Reshaping a nanobody against alkyl hydroperoxide reductase E

The starting design is a 123-residue nanobody that rests all three CDR loops and part of its framework against alkyl hydroperoxide reductase E from Actinomycetota. All structures here are computed, and every change in binding reflects how a model rates the variant's interface, with nothing measured.

Target: MTSSPAPGDPAPDFTLPDTHGTPTTLSDLRGTPVLVVFVPFAFSGTCTGELCALRDNIEDFETAGVRLLVISTDAVFTLKAWQAAEGYQFDLLSDFWPHGAVARQYGVLDEDAGHALRGSFLIDGDGIVRWSVVNPRGQARDLEDYRRAVEEI

Starting nanobody: QVQLVESGGGMVQPGGSLRLSCAASGFTVSSYQMHWVRRAPGKGPEWVSTIMPRTGSTYYADSVKGRFTISRDNAKNTLYLQMNSLKPEDTALYYCAKQVLRSYGRPIDGAYWGQGTQVTVSS

Predicted starting complex, target first:
């Protein structure tokens, strides 16, 4: 079992398609802090509540210079439909195939259930994790914790 | 209206130094993530360095780490790049860039750019 990267660790690199199928590679974003947010399932009530909170408070991340990337094991078209339904302004990336490979690298794949846990990783402009949280599927992450983390970046 | 004007480029021998300046108007430099980006002949744009809003945290491409220093003077609303130990591979047109919020892809894909200042490093 792969453990999650801790503050001070390099973030595992990845390339995943966005909702248009365009590859996004984490190491291409050097110079910009990135908040990576893993979610279990598109369209679920808890995941939607968490992402709506990020959507409704996007200015906190934008003014801090932090790019949001949301990752789940859902297929590209599922994430595209979800993004359109909710009006998310940030990127959704598909970790569908190889199934959950990036979630596994980050130590947040539930191997029995086949979905990601609620893991979040704030990665600085050098690609180093500065803050993280990992919650089980049933426990939403707190917006205020994100706010505190990005204040220091 | 946002304007970025780079200056300080020129010809220099390997091992030399140059200091680039970027005079900004239409916005406050310290309120935005600011970058230096360069374009070498025959190549696409390459991110060089970033300074973060408020905190002033700095980041550098591996190819320039230890040799280049990004800074800003908030009173003059000006961004700088101090380039030391210059190498022929540093030859490029250097741009100052203001980060646009909600950028997709690489930082250099969503920024306002100046006109650039040429740096040429040769014997």
């Amino acid at each position: 079992m792969t453990s999650s990267p801790a503050p001070g660790d390099p973030a595992p690199d990845f390339t995943l398609p966005d909702t248009h199928g365009t590859p996004t590679t984490l190491s291409d974003l050097r110079g910009t802090p990135v908040l990576v947010v893993f979610v279990p399932f598109a369209f679920s009530g808890t995941c939607t509540g968490e992402l709506c909170a990020l959507r409704d408070n996007i200015e906190d991340f934008e003014t801090a210079g932090v790019r949001l990337l949301v990752i789940s094991t859902d297929a590209v078209f599922t994430l595209k439909a979800w993004q359109a339904a909710e009006g998310y302004q940030f990127d959704l990336l598909s970790d569908f195939w190889p199934h959950g490979a990036v979630a596994r690298q980050y130590g947040v794949l539930d191997e029995d259930a086949g979905h990601a846990l609620r893991g979040s990783f704030l990665i600085d402009g050098d690609g180093i994790v500065r803050w993280s949280v990992v919650n089980p599927r049933g426990q939403a992450r707190d917006l205020e914790d994100y706010r505190r983390a990005v204040e220091e970046i | 209206q946002v304007q970025l004007v780079e200056s300080g480029g020129g010809m220099v021998q390997p091992g030399g130094s140059l200091r680039l300046s970027c005079a900004a108007s239409g916005f406050t430099v310290s309120s935005y993530q600011m970058h230096w980006v360069r374009r070498a002949p025959g190549k696409g744009p390459e991110w060089v360095s970033t300074i973060m809003p408020r905190t002033g945290s700095t980041y550098y491409a591996d190819s320039v780490k230890g040799r280049f220093t990004i800074s800003r003077d908030n009173a003059k609303n000006t961004l700088y790049l101090q380039m030391n130990s210059l190498k022929p591979e540093d030859t490029a047109l250097y741009y100052c860039a203001k980060q646009v919020l909600r950028s997709y892809g690489r930082p250099i894909d969503g920024a306002y750019w100046g006109q650039g200042t040429q740096v040429t490093v040769s014997s």

Numbering runs sequentially along each chain, without an antibody scheme. The binder's Gln33, Trp47, Thr50 and Met52 gather around the target loop from Arg30 to Pro33. Binder Tyr59 and Lys65 meet the target loop containing Asp126, while CDR3 reaches target Asp28, Leu29, Glu62, Arg67 and Gln89. Each candidate carries replacements in the binder and is compared with the incumbent, the best design so far.

What happens if we change Arg102 to Lys in CDR3?

Prediction: The modelled interface is essentially unchanged, and arginine stays. Arginine forms a salt bridge with target Glu62, whereas lysine only brushes Glu62 and Gln89. That bridge therefore seems to contribute little.

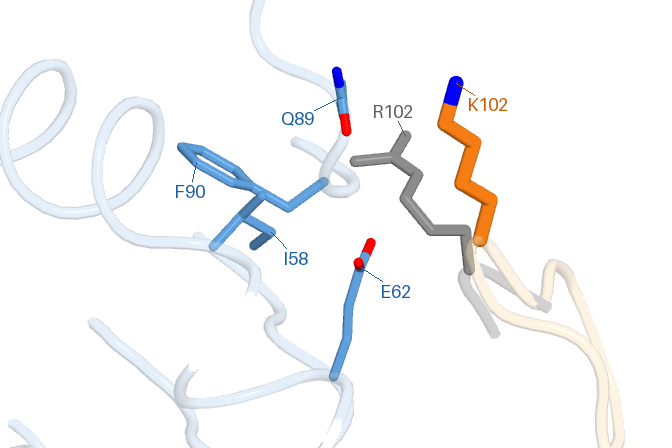
Arg102 to Lys, with the old side chain gray, the new one orange, and target residues, including Glu62 and Gln89, blue. Only one of the repeated predictions is pictured each time, with dashes for its possible hydrogen bonds; the discussion ignores those that don't recur across predictions.

How does Tyr104 to Arg fare in the same loop?

Prediction: It is computed to be favorable and becomes the incumbent. Tyrosine's hydrogen bond to the backbone of target Gln89 gives way to a salt bridge with target Asp18. A long, positive side chain plausibly suits this acidic spot.

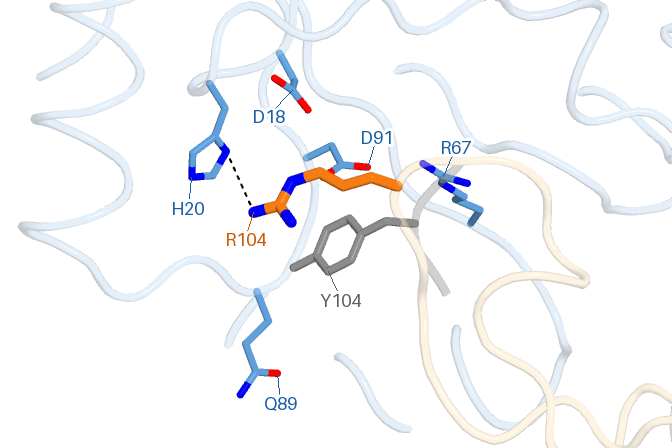
Tyr104 to Arg beside target Asp18, Gln89 and Asp91.

Next door, what would you expect of Gly105 to Ser?

Prediction: The modelled interface deteriorates. Glycine's backbone hydrogen bond to target Arg67 disappears, and binder Pro107 loses contact with target Thr32. The loop may need a backbone shape that glycine adopts more easily.

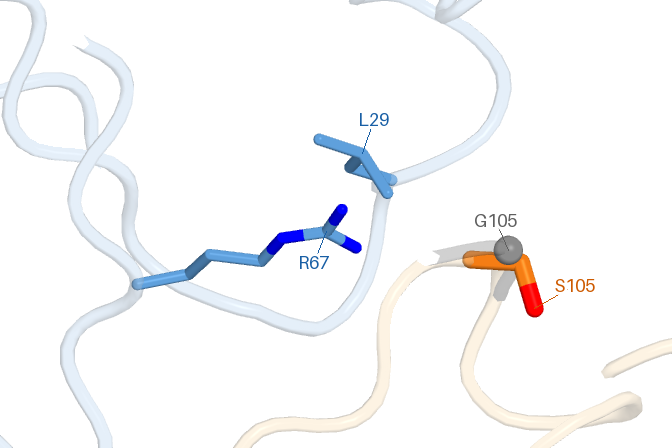
Gly105 to Ser near target Leu29 and Arg67.

What about Arg104 to Trp?

Prediction: This replacement is expected to hurt. Tryptophan lies against target Arg67 but cannot form the salt bridge to Asp18, and binder Arg102 and Pro107 also lose contacts. Aromatic bulk appears a poor substitute for charge here.

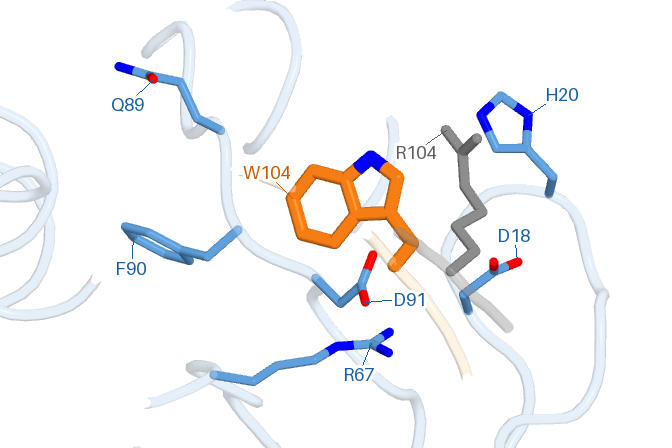
Arg104 to Trp among target Asp18, Arg67 and Gln89.

In CDR2, what comes of Tyr59 to Phe?

Prediction: Removing the hydroxyl is computed to be unfavorable. The ring still covers target Asp124, Gly125 and Asp126 but leaves Gly31, and binder Arg104 loses its bridge to target Asp18. Perhaps the hydroxyl helps set how the whole nanobody sits.

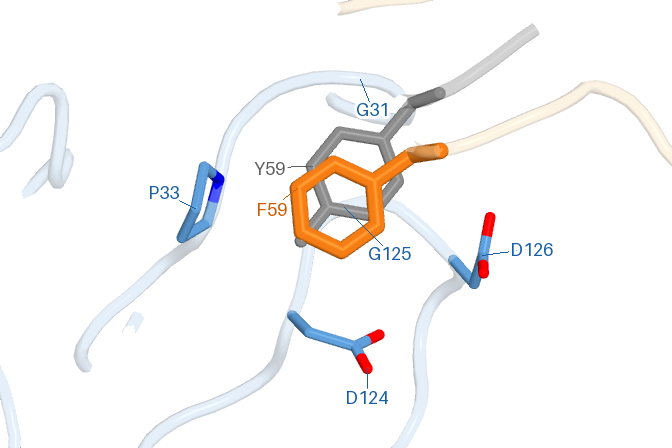
Tyr59 to Phe with target Gly31 and Asp124 through Asp126.

Suppose we combine Arg54 to Trp in CDR2 with Arg104 to Val?

Prediction: The modelled interface deteriorates sharply. In the incumbent, Arg54 skims the target helices around Asp60 and Glu151, and Arg104 pairs with target Asp18. The candidate cannot be placed reliably, so its contacts are unknown. Losing two positive charges against an acidic surface may be responsible, but neither replacement can be singled out.

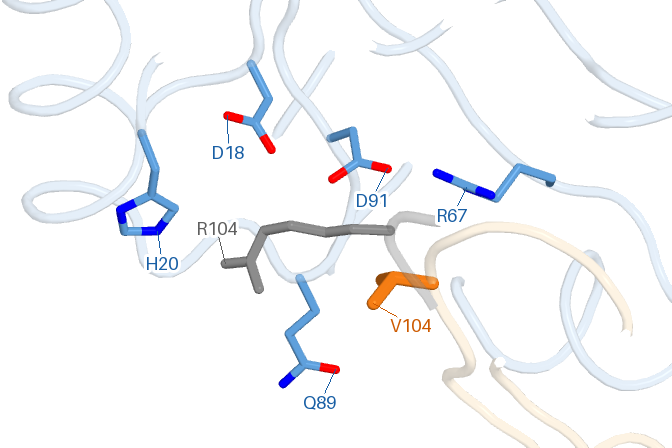
Arg104 to Val with target Asp18, His20 and Asp91.

And Arg54 to Gln on its own?

Prediction: It is expected to hurt. Glutamine keeps faint contact with target Thr63 and Ala64 but no longer approaches Asp60, Val150 or Glu151. Arginine may offer a useful attraction to those acids even without a salt bridge.

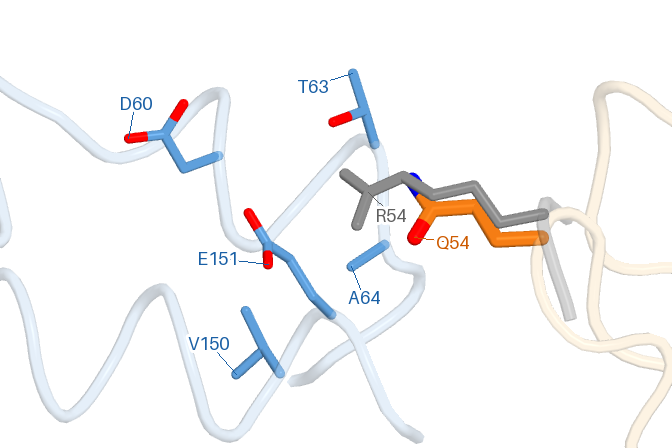
Arg54 to Gln near target Asp60, Thr63, Ala64 and Glu151.

One position earlier, how does Pro53 to Lys turn out?

Prediction: The change is computed to be unfavorable. Proline only grazes target Thr63 through Gly65, while lysine presses against Thr63 and hydrogen bonds to its backbone. Binder Arg54 gains contact with target Glu151, though binder Tyr59 loses target Gly31. The contacts do not readily explain the result; proline's rigidity may matter more.

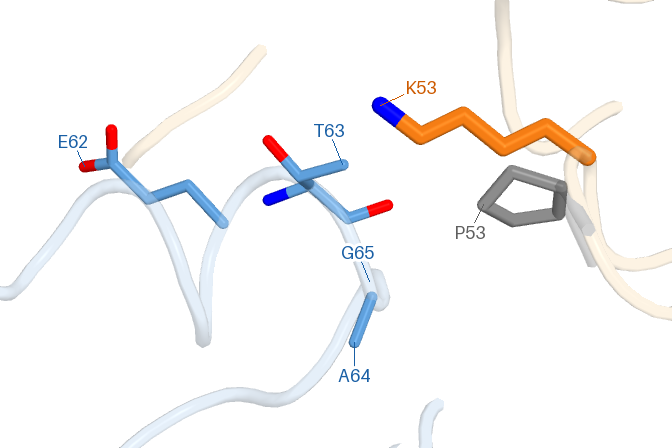
Pro53 to Lys alongside target Thr63, Ala64 and Gly65.

Back in CDR3, what does Arg102 to Trp do?

Prediction: It is computed to be roughly neutral, so the incumbent stands. The salt bridge to target Glu62 and contact with Gln89 are exchanged for packing against Glu62, Val66 and Arg67. This position apparently accepts quite different long or large side chains.

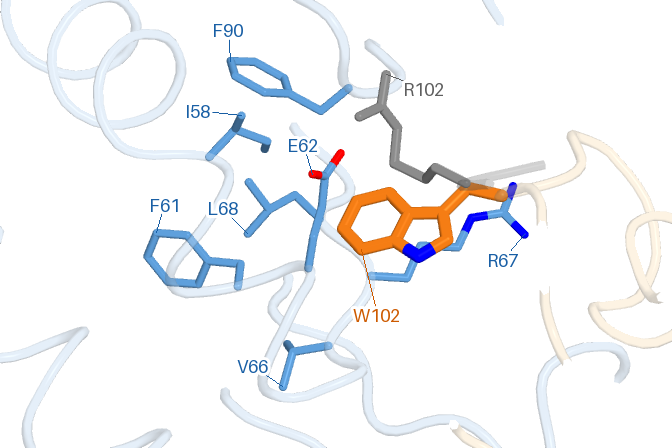
Arg102 to Trp with target Glu62, Val66 and Arg67.

What if Gln33 to Leu in CDR1 accompanies Arg104 to Tyr?

Prediction: The pair is expected to hurt. Leucine gives up hydrogen bonds to target Gly31 and Thr32 and touches Gly65. Tyrosine rests on target Asp91, with no bridge to Asp18. The earlier comparison of tyrosine and arginine points toward position 104, though this candidate cannot separate the two effects.

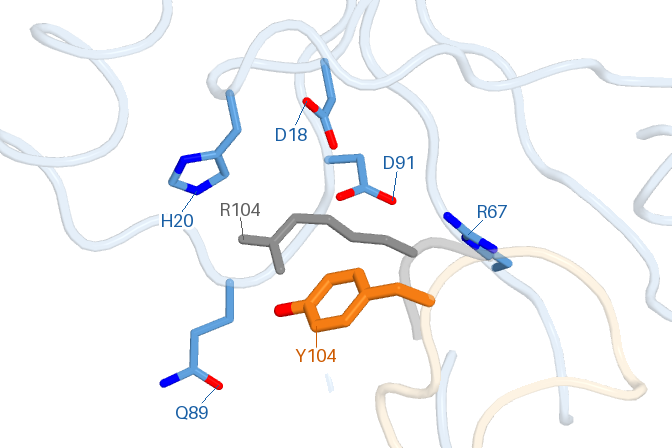
Arg104 to Tyr beside target Asp18 and Asp91.

How would you judge Ser57 to Asn in CDR2 together with Pro107 to Thr in CDR3?

Prediction: The modelled interface improves, and both replacements carry forward. Serine scarcely reaches target Ile153, whereas asparagine hydrogen bonds to the backbone of Glu152. Proline simply lies against target Leu29 and Thr32; threonine hydrogen bonds to Thr32 and to the backbones of Asp28, Leu29 and Arg30. Its hydroxyl and backbone NH, both absent from proline, seem suited to this stretch, although the credit cannot be divided between the replacements.

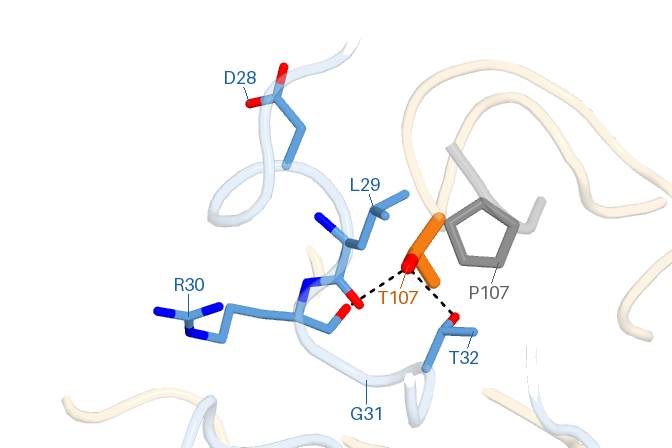
Pro107 to Thr along target Asp28 through Thr32.

What follows from Met52 to Leu in CDR2?

Prediction: It is expected to help, giving a new incumbent. Leucine keeps methionine's contact with target Pro33 and releases Gly65, while binder Pro53 settles against target Ala64 and Gly65. Binder Gln33 loses its bond to target Gly31, and binder Thr55 its contact with target Glu152. The shorter side chain may let the neighboring proline sit closer.

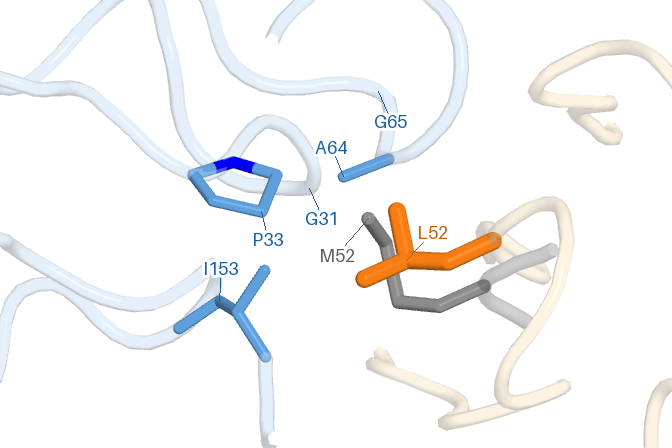
Met52 to Leu near target Pro33, Ala64 and Gly65.

Where does Arg106 to His in CDR3 leave us?

Prediction: This candidate is computed to be unfavorable. Arginine lies against target Asp28, while histidine finds no lasting partner. Shorter and mostly uncharged, it probably lacks the reach and attraction that this aspartate favors.

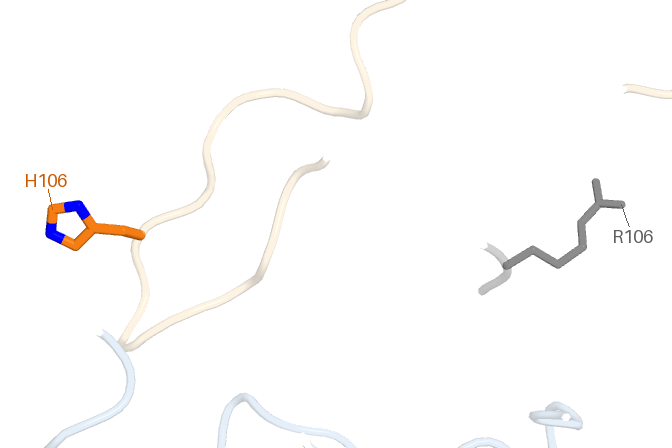
Arg106 to His, with the old binder overlaid on the new pose and no target residue near enough to draw.

What does Gln33 to Leu do by itself?

Prediction: The modelled interface holds about level, and glutamine stays. Leucine loses the hydrogen bond to target Thr32 but fits against Thr32 and Gly65, while binder Asn57 loses its bond to target Glu152. In this background, nonpolar contact appears to compensate.

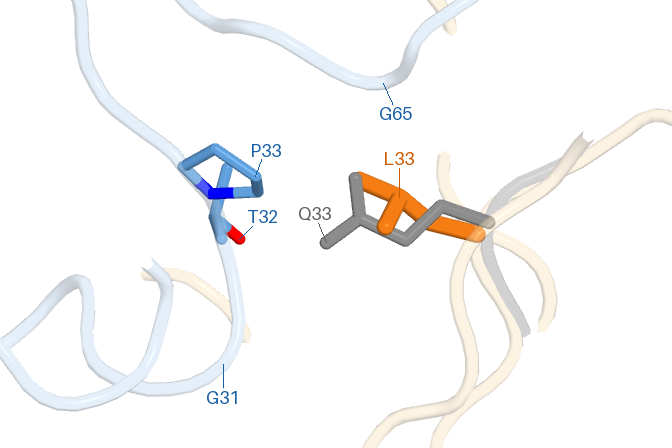
Gln33 to Leu with target Thr32 and Gly65.

How about Leu101 to Phe with Arg102 to Ile, both in CDR3?

Prediction: Together they are expected to hurt. Both original residues engage target Glu62, and arginine also meets Gln89; neither new residue maintains any target contact. Since lysine is tolerated at 102 with little contact, the missing salt bridge alone is an unlikely explanation.

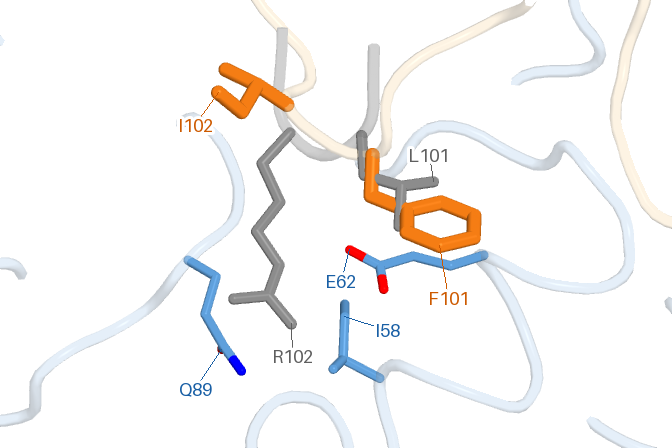
Leu101 to Phe and Arg102 to Ile near target Ile58, Glu62 and Gln89.

What do you make of Gln33 to His plus Asn57 to His?

Prediction: The modelled interface deteriorates. Position 33 shifts its hydrogen bond from target Thr32 to the Gly65 backbone, and position 57 shifts its own from the target backbone at Glu152 to Ile153. Binder Arg104 and Thr107 gain contacts, while binder Pro53 and Thr55 lose some packing. CDR2 may sit less snugly, but these mixed changes give no clear cause.

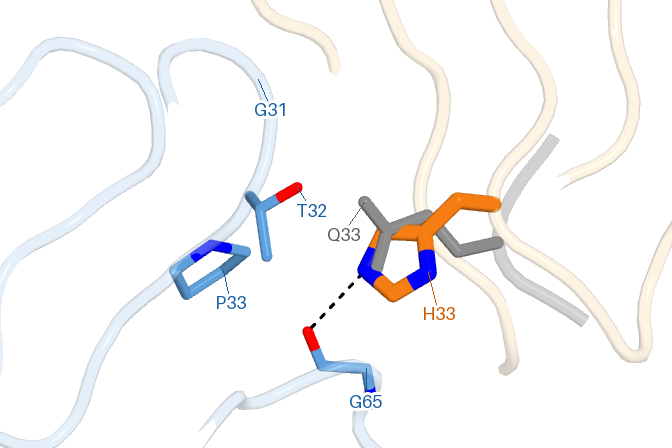
Gln33 to His among target Gly31, Thr32, Pro33 and Gly65.

What happens with Arg104 to Gln and Gly105 to Asp?

Prediction: The combination is computed to be unfavorable. In this incumbent, Arg104 bridges target Asp18 and Asp91 and leans on His20; glutamine merely brushes Gln89. Aspartate loses glycine's backbone bond to target Arg67, and binder Lys65, Arg106 and Thr107 lose interactions, despite gains elsewhere. Making the loop more negative beside target acids is a plausible cause, as is losing the glycine.

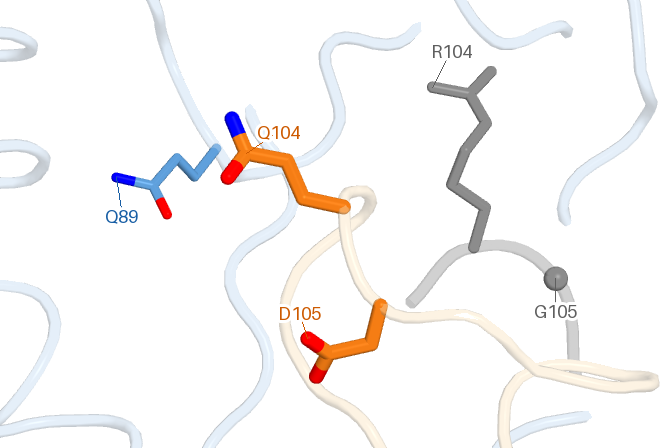
Arg104 to Gln and Gly105 to Asp near target Gln89, with the old binder overlaid on the new pose.

The best design overall carries Met52 to Leu, Ser57 to Asn, Tyr104 to Arg and Pro107 to Thr. Its interface is modelled with confidence and is predicted to be far better than the starting one.

Final nanobody: QVQLVESGGGMVQPGGSLRLSCAASGFTVSSYQMHWVRRAPGKGPEWVSTILPRTGNTYYADSVKGRFTISRDNAKNTLYLQMNSLKPEDTALYYCAKQVLRSRGRTIDGAYWGQGTQVTVSS

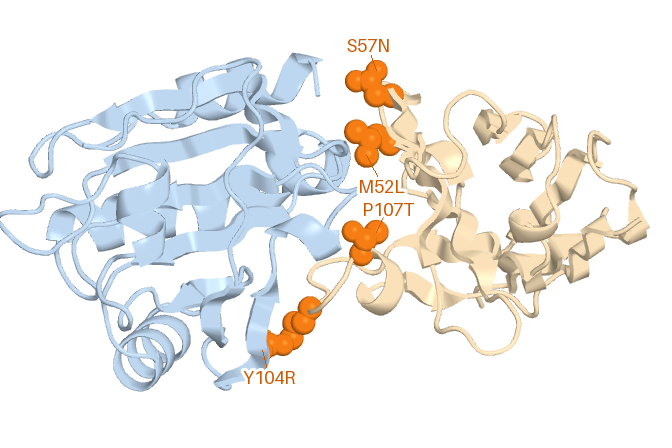
The final complex, with the target pale blue, the binder pale orange and the side chains that differ from the start as orange spheres.

What, then, does this target want? The predictions favor long, positive side chains facing its acids: binder Arg104 at target Asp18 and Asp91, binder Arg106 at target Asp28, and binder Arg54 near the acidic helices. They also favor the polar pair Asn57 and Thr107, tested only together, which hydrogen bond to the target's backbone.

Around target Gly31, Pro33 and Gly65, the predictions favor compact, nonpolar Leu52 and Pro53 on the binder, with Tyr59 against the target's Asp124 loop. Binder Trp47, Thr50, Thr55 and Lys65 also carry contacts, though alternatives are untested. Position 33 tolerates leucine, and 102 tolerates lysine or tryptophan. The changes predicted to be worth avoiding are removing the charge at 54, 104 or 106, taking the hydroxyl from Tyr59, replacing Pro53 or Gly105, and disengaging positions 101 and 102 together.